Q: A phenylalanine sits between a cysteine and a histidine in a loop of our target, an Smr domain-containing protein from a Spirochaetota bacterium.

The target sequence is: MIKGNTDNSDEYIIIELSDTIDLHCFHPKDIKGILDEFLDNALTKRYKKVEIIHGKGKSVNKSIVHNYLKQDPRIINFFDKPGNWGTTVVILKNGE

The starting minibinder, 85 residues long, is: DLIRKLKSLILRFVLRFGRREGDRLIIKKRDMKEFVELFKEEGFNISLEDADEFYEELKKKAGKNIQEILEDGDFMETLMKKVSQ

Structure prediction before any mutation:
Amino acid sequence: MIKGNTDNSDEYIIIELSDTIDLHCFHPKDIKGILDEFLDNALTKRYKKVEIIHGKGKSVNKSIVHNYLKQDPRIINFFDKPGNWGTTVVILKNGE
Amino acid sequence: DLIRKLKSLILRFVLRFGRREGDRLIIKKRDMKEFVELFKEEGFNISLEDADEFYEELKKKAGKNIQEILEDGDFMETLMKKVSQ
């Protein structure tokens, strides 16, 4: 019973995204793909710094994130967030 | 598990195909063709009709942070049913 000619191809929605991503709810094997997209997006938005929440202690996610960041040429430096060892701060080359 | 994989795919979709506007991503209905292709690359065969129905569910979450959306169990269950058919 829908009207016969509704063209919604230009219809859009807005979703909020911040410079912080929380990885705790994803499977470890998916983290590299997520980081690829998150960092690409952050570099396109010209962020100088982002934060990655992976969990405290010896989490598998922390190891995967740090190994990824060591090998990514888009990263200037990364370090544990002061007072929050479950989060890694990442400095991006967008800083000129 | 399946739900965590689906969360990762949705996040990758919006990050890759969302149009930037400050701290916001604009997702257009025509981007659902890319949604279908991304899911196909990851082994999920969904129709464009199912993807468009998912877009309608996503519209109900407009204005929210993507990670809040992904933590909505009812929303994620809806997608899980579509990929399981």

How do the two meet?

A: The binder's first helix lies against that loop and a target helix, while its second strand pairs with a target strand. All structures and outcomes here are computed, with no experimental check. Each design is built from the best so far, the incumbent, and compared with it.

Q: Could p.Leu11Met/p.Ile66Ala/p.Leu70Lys boost the binder's affinity?

A: No, predicted binding falls sharply. In the incumbent, binder Leu11 rests against target Phe26 and Ile34, binder Ile66 in the fourth helix covers target Ile15, and binder Leu70 has no steady contact. The new design cannot be placed reliably on the target, so the damage cannot be traced to one replacement.

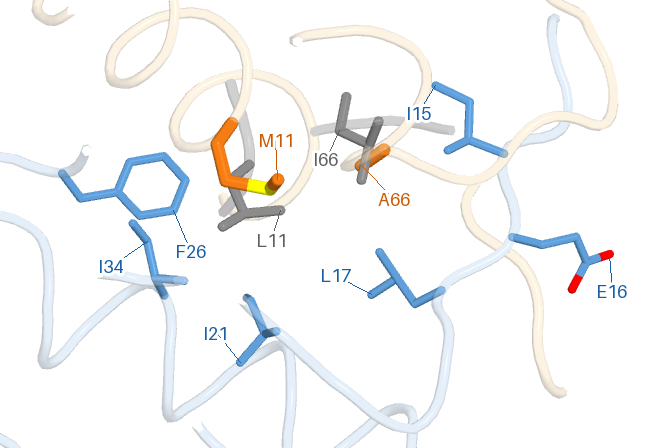
Binder p.Leu11Met/p.Ile66Ala, with old side chains in gray, new ones in orange, and target residues including Ile15, Phe26 and Ile34 in blue. Dashes in these pictures mark polar contacts in a single prediction; the discussion ignores those that don't recur across predictions.

Q: Does p.Leu15Lys reduce binding?

A: Yes, it is predicted to reduce it greatly. Leu15, in the binder's first helix, nestles among target Leu17, Glu37, Phe38 and Asn41, and with lysine no convincing complex forms. Burying a charge beside leucine and phenylalanine probably costs more than the nearby glutamate can repay.

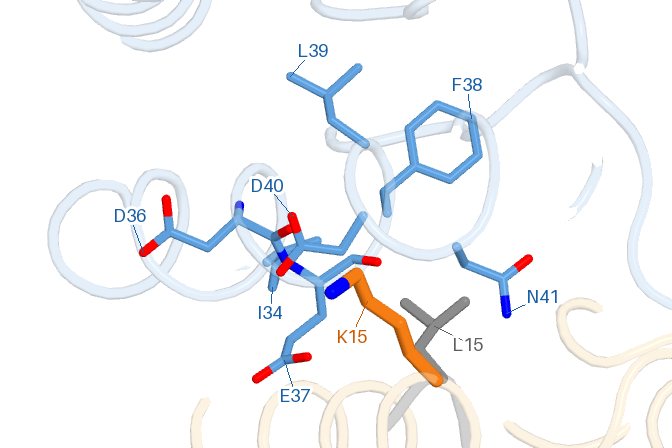
Binder p.Leu15Lys, overlaid on the incumbent's pose near target Glu37, Phe38 and Asn41.

Q: What is the impact of p.Arg4Lys/p.Lys7Tyr/p.Gln67Asn on binding strength?

A: Computed strength decreases steeply. Binder residue 4 trades target Phe26 and His27 for Cys25, and binder Tyr7 only grazes target Asp22. The shorter Asn67 loses the binder's hydrogen bond to that aspartate's backbone. Salt bridges also rearrange, suggesting a shifted fit with no single clear cause.

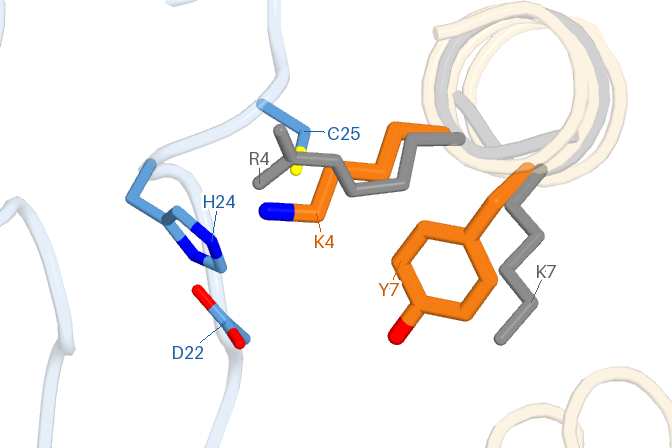
Binder p.Arg4Lys/p.Lys7Tyr near target Asp22, His24 and Cys25, with the old binder overlaid on the new pose.

Q: Does p.Arg4Lys/p.Arg20Gln/p.Leu25Ala make the binder stick better?

A: Yes, predicted binding improves, and this becomes the incumbent. Binder Lys4 spans target Cys25, Phe26 and His27. Gln20, in the binder's first strand, hydrogen-bonds to target Asn41 and Lys45, and removes a positive charge beside that lysine. Ala25, in its second strand, keeps the backbone bond to target Ile15 and the contact with Leu17. Any of the three may contribute.

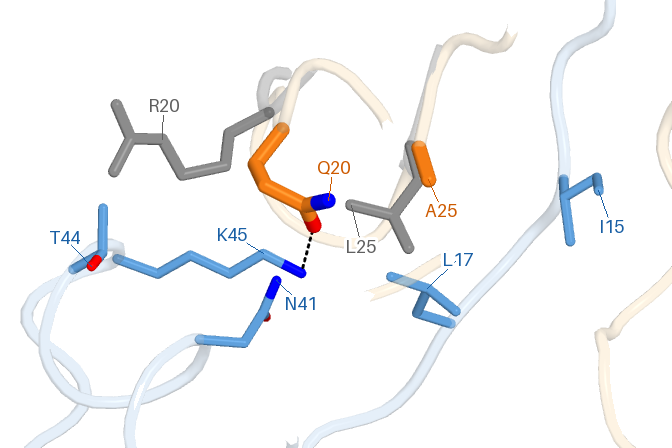
Binder p.Leu25Ala/p.Arg20Gln beside target Ile15, Leu17, Asn41 and Lys45.

Q: Briefly, how does p.Arg16Lys change binding?

A: It leaves modelled binding about as it is, and the incumbent stays. Either side chain reaches from the binder's first helix to target Glu37, so both long, positive residues seem to suit this acidic neighbor.

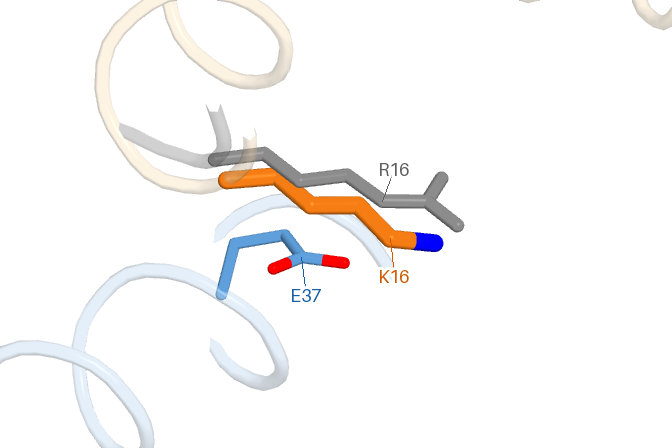
Binder p.Arg16Lys beside target Glu37.

Q: With p.Asp23Arg/p.Ala25Trp, would the complex be more or less stable?

A: Much less stable, by prediction. Binder loop residue 23 keeps its backbone bond to target Leu17 but loses its hydrogen bond to Tyr47. Binder Trp25 reaches target Asn41, while binder Leu15 loses contact with it. The missing bond, crowding by the large ring, or both could be responsible.

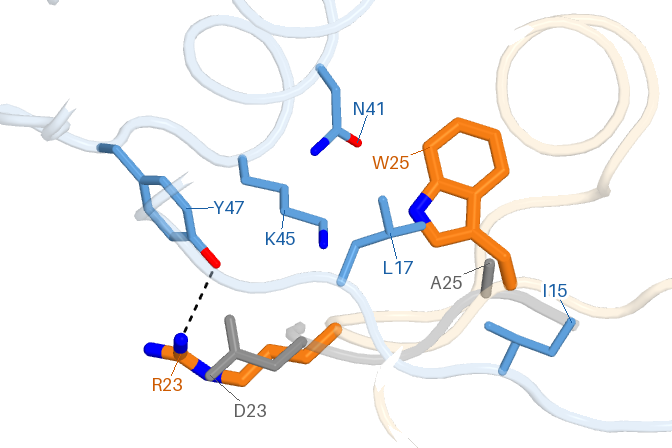
Binder p.Ala25Trp/p.Asp23Arg near target Leu17, Asn41 and Tyr47.

Q: Could p.Lys5Met/p.Asp23Leu/p.Lys59Met boost affinity?

A: No, it is expected to reduce binding. The methionines remove two salt bridges, from binder Lys5 to target Asp30 and from binder Lys59 to target Glu11. Binder Leu23 touches target Ser18 and Tyr47 but cannot hydrogen-bond to the tyrosine. Greasy contacts apparently fail to make up for these polar ones taken together.

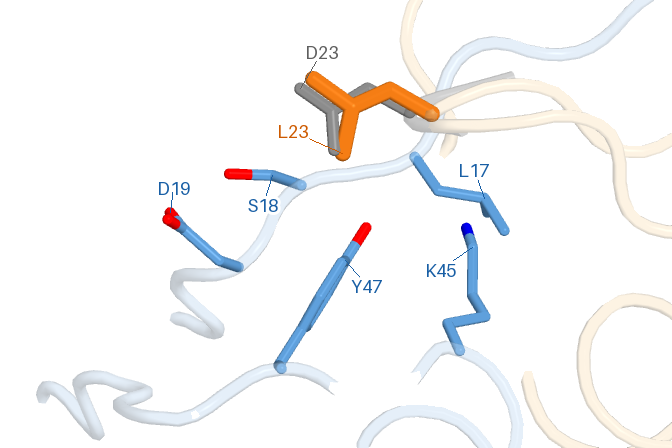
Binder p.Asp23Leu near target Leu17, Ser18 and Tyr47.

Q: Does p.Gln20Ala/p.Ile27Trp/p.Lys64Met reduce binding?

A: Yes, the predicted loss is large. Binder Ala20 gives up the hydrogen bonds to target Asn41 and Lys45, and binder Gly22 loses its own to Lys45. Binder Trp27 adds bulk against target Ile15, although binder positions 27 and 64 both retain their backbone bonds. The lost polar contacts are a plausible cause, but the tryptophan may also matter.

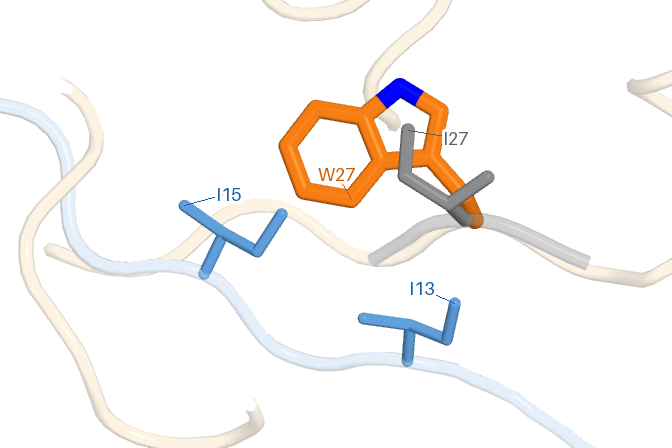
Binder p.Ile27Trp beside target Ile13 and Ile15.

Q: What does p.Ala62Ser do to binding strength?

A: Computed strength is essentially unaffected, so alanine stays. In this binder loop, alanine only brushes target Ile13 and Ile14, whereas serine contacts the first and hydrogen-bonds to the backbone of the second. That bond may merely replace one with water.

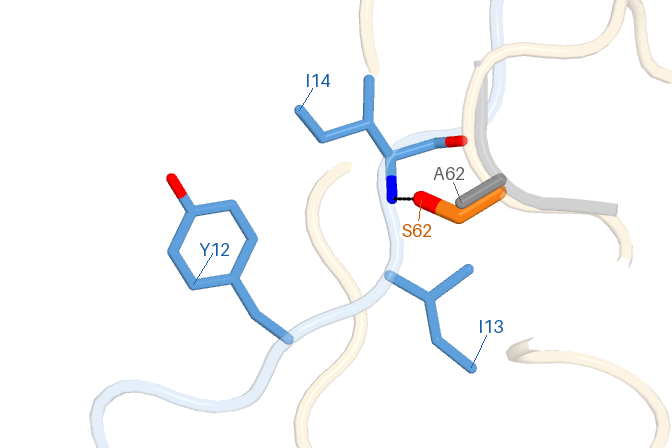
Binder p.Ala62Ser near target Tyr12, Ile13 and Ile14.

Q: In your view, does p.Arg12Ile/p.Asp23Asn make the binder hold on better?

A: Yes, modelled binding improves, and both replacements join the incumbent. Arg12, in the binder's first helix, touches target Ile34 and Glu37; isoleucine keeps only Ile34, a good hydrophobic match. Binder Asn23 drops a charge while preserving the bonds to target Leu17 and Tyr47. Some neighboring contacts disappear, so the gain may reflect better suited chemistry.

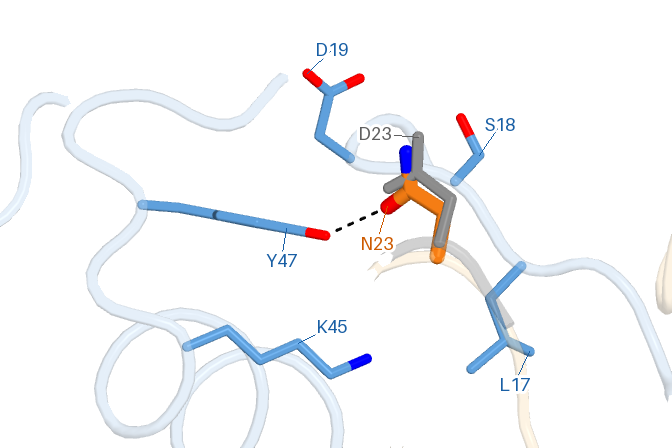
Binder p.Asp23Asn near target Leu17, Asp19 and Tyr47.

Q: How does p.Leu11Met/p.Leu15Tyr/p.Glu34Asp change binding?

A: It leaves predicted binding level, and none is kept. Binder Met11 holds target Phe26 but exchanges Ile34 for Ile21. Binder Tyr15 occupies leucine's place against target Leu17, Glu37 and Phe38, so that patch seems to accept an aromatic ring. Binder residue 34, in the second helix, has no lasting target contact either way.

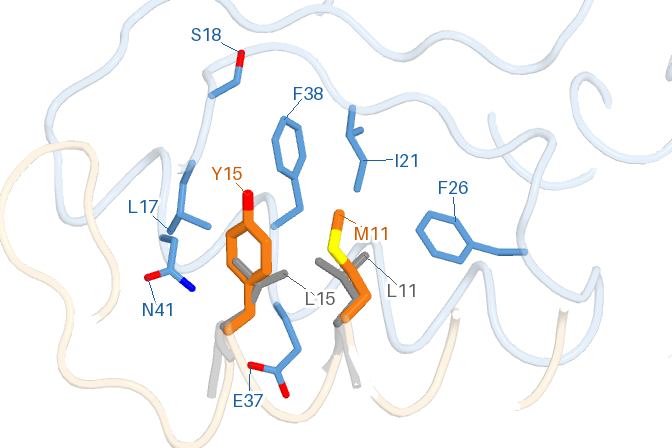
Binder p.Leu15Tyr/p.Leu11Met among target Leu17, Ile21, Phe26 and Phe38.

Q: Would p.Lys64Arg make the complex more or less stable?

A: About equally stable in the prediction, so lysine remains. This binder loop residue bonds to target Glu16 backbone to backbone, which works with either side chain. Neighboring binder Asn65 loses its bond to Glu16 at no evident cost.

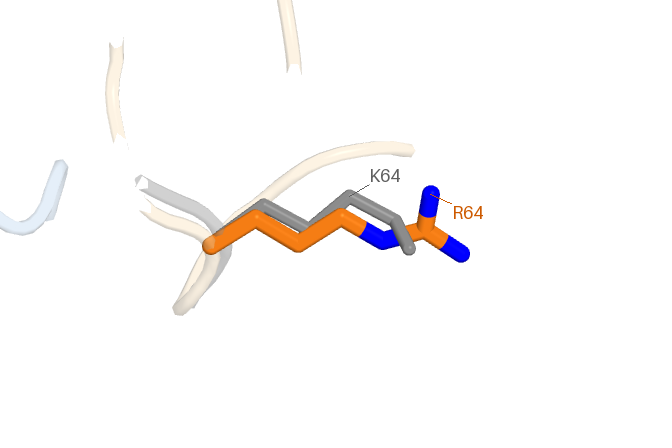
Binder p.Lys64Arg, with no target residue near enough to draw.

Q: Could p.Leu11Lys/p.Gln20Arg/p.Asn23Val raise affinity?

A: No, expected binding drops drastically, and no dependable arrangement of the complex emerges. Judging from the incumbent, binder Lys11 would put charge against target Phe26 and Ile34, binder Arg20 would approach target Lys45, and binder Val23 could not hydrogen-bond to target Tyr47. Their separate costs are unknown.

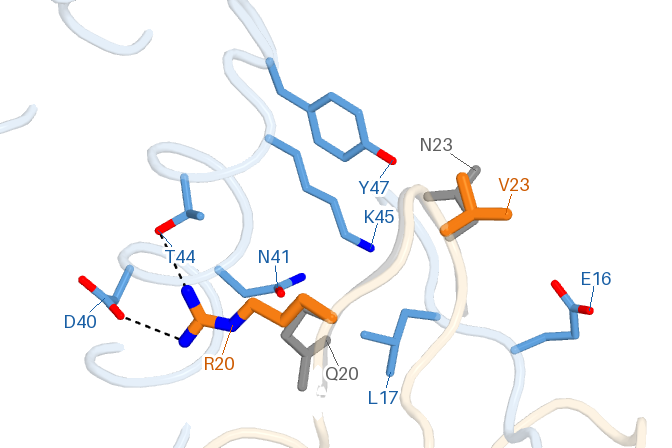
Binder p.Asn23Val/p.Gln20Arg with target Leu17, Asn41, Lys45 and Tyr47.

Q: Does p.Lys4Leu/p.Arg24Ser/p.Ala25Leu reduce binding?

A: Yes, computed binding weakens. Binder Leu4 touches the same target loop residues as lysine, and binder Leu25 keeps alanine's partners. Binder Ser24 hydrogen-bonds to target Glu16 but gives up arginine's packing against Ile14 and Glu16. Less coverage of the target strand may matter, though the contacts do not settle it.

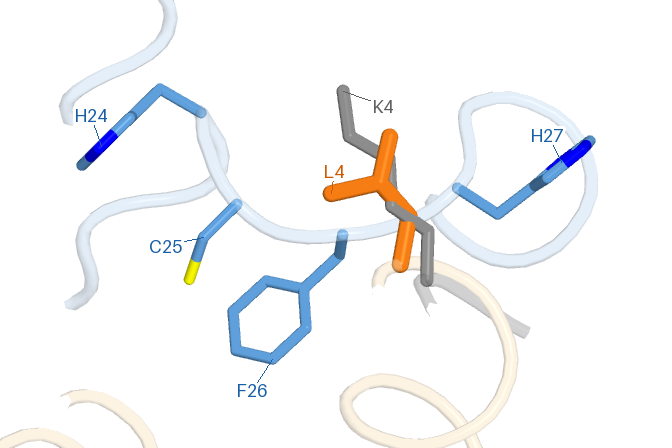
Binder p.Lys4Leu beside target His24, Cys25, Phe26 and His27.

Q: How does p.Ser8Ala/p.Ala25Lys affect binding strength?

A: Predicted strength hardly moves, and the incumbent stands. Binder Ala8 still touches target Asp30 but loses the hydrogen bond to it. Binder Lys25 keeps the strand pairing and gains a bond to target Asn41. Gains and losses may cancel, and position 25 evidently has room for a long, flexible side chain.

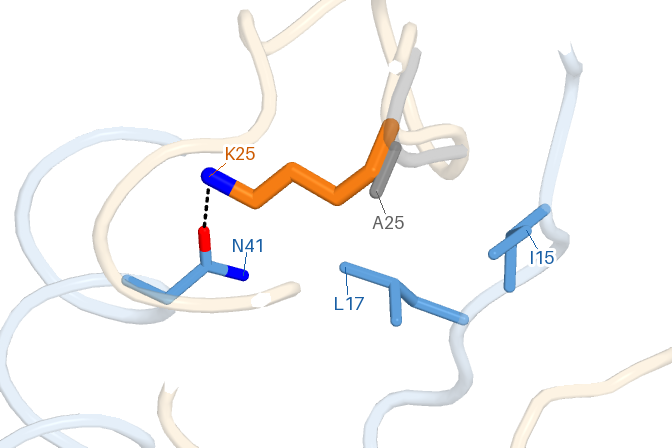
Binder p.Ala25Lys near target Ile15, Leu17 and Asn41.

Q: Does p.Glu34Asp/p.Asn65Arg make the binder stick better?

A: No, modelled binding stays roughly where it is, and neither is carried forward. Binder loop residue 65 exchanges a hydrogen bond to the backbone of target Glu16 for packing against that residue, perhaps an even trade. Binder residue 34 still makes no steady contact.

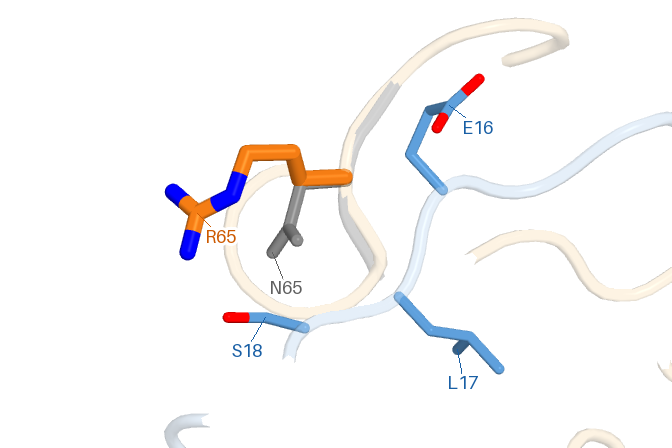
Binder p.Asn65Arg near target Glu16, Leu17 and Ser18.

Q: How does p.Ala62Ser change binding in the present incumbent?

A: It again leaves predicted binding as it is, and is not adopted. Binder Ser62 once more turns a glancing contact into packing with target Ile13 and a bond to the Ile14 backbone. An extra hydrogen bond need not improve a design.

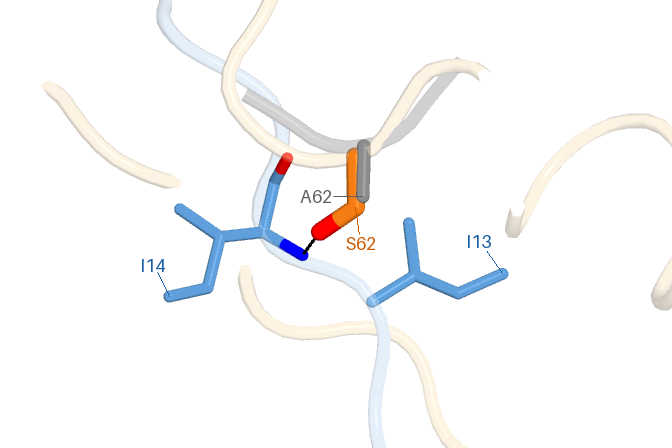
Binder p.Ala62Ser beside target Ile13 and Ile14.

Q: If p.Ile12Arg goes into the binder, is the complex more or less stable?

A: Less stable, as computed. Binder Ile12 lies against target Ile34, whereas the restored arginine finds no steady partner. Because binder Asn23 is unchanged, this isolates a benefit from isoleucine, probably its hydrophobic fit.

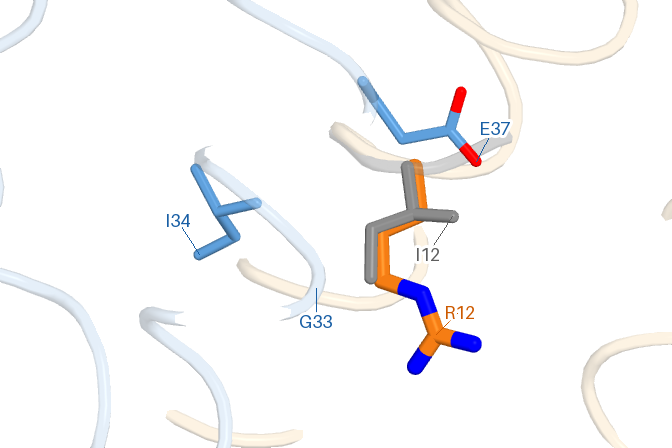
Binder p.Ile12Arg near target Gly33, Ile34 and Glu37.

Q: Could p.Leu11Met boost affinity?

A: Yes, it is predicted to boost binding, and it enters the incumbent. Binder Met11 keeps leucine's partners, target Phe26 and Ile34. Nearby, binder Lys5 gains contact with target His27, and binder Ser8 meets target Phe26 and bonds to the His27 backbone. Flexible methionine may let the helix settle against the loop. Its accompanying replacements, or a different incumbent, presumably mask this benefit in the earlier designs.

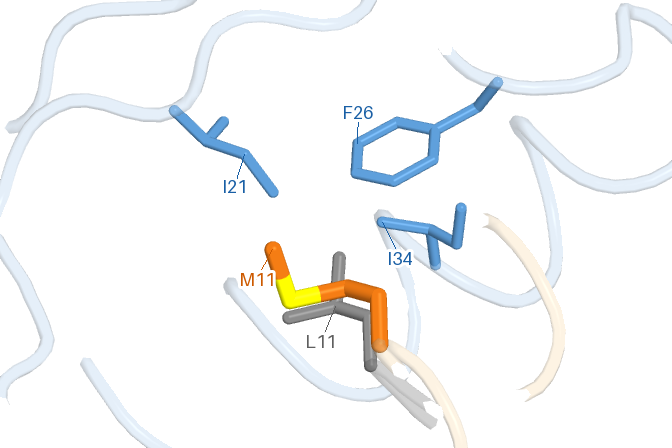
Binder p.Leu11Met among target Ile21, Phe26 and Ile34.

Q: Which design is best overall?

A: The one carrying p.Arg4Lys/p.Leu11Met/p.Arg12Ile/p.Arg20Gln/p.Asp23Asn/p.Leu25Ala. It is predicted to bind far better than the starting design, with a confidently modelled interface.

Its sequence is: DLIKKLKSLIMIFVLRFGRQEGNRAIIKKRDMKEFVELFKEEGFNISLEDADEFYEELKKKAGKNIQEILEDGDFMETLMKKVSQ

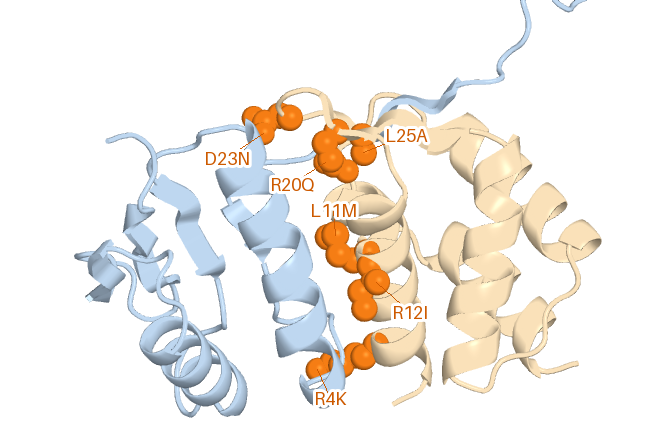
The whole final complex, with the target pale blue, the binder pale orange, and side chains that differ from the start as orange spheres.

Q: What does this target want from a binder?

A: The predictions favor a hydrophobic face on the binder's first helix: methionine at 11 against target Phe26 and Ile34, isoleucine at 12 against target Ile34, and leucine, or possibly tyrosine, at 15 against target Leu17 and Phe38. They disfavor positive charge at these positions, most directly at 12 and 15. Charge fits at the edges, where binder Lys5 and Arg16 pair with target Asp30 and Glu37.

They also favor retaining the backbone bonds along target Ile13 to Leu17, made by binder residues 23, 25, 27, 63, 64 and 66, with binder Leu58, Ile66 and Ile69 covering target Ile15. On the less certain evidence of combined replacements, binder position 20 suits glutamine for bonding to target Lys45, position 23 suits asparagine or aspartate for target Tyr47, and position 25 accepts alanine or lysine. Tryptophan at binder 25 or 27, and shortening binder Ile66 or Gln67, appear only in designs predicted to be much weaker and are best avoided.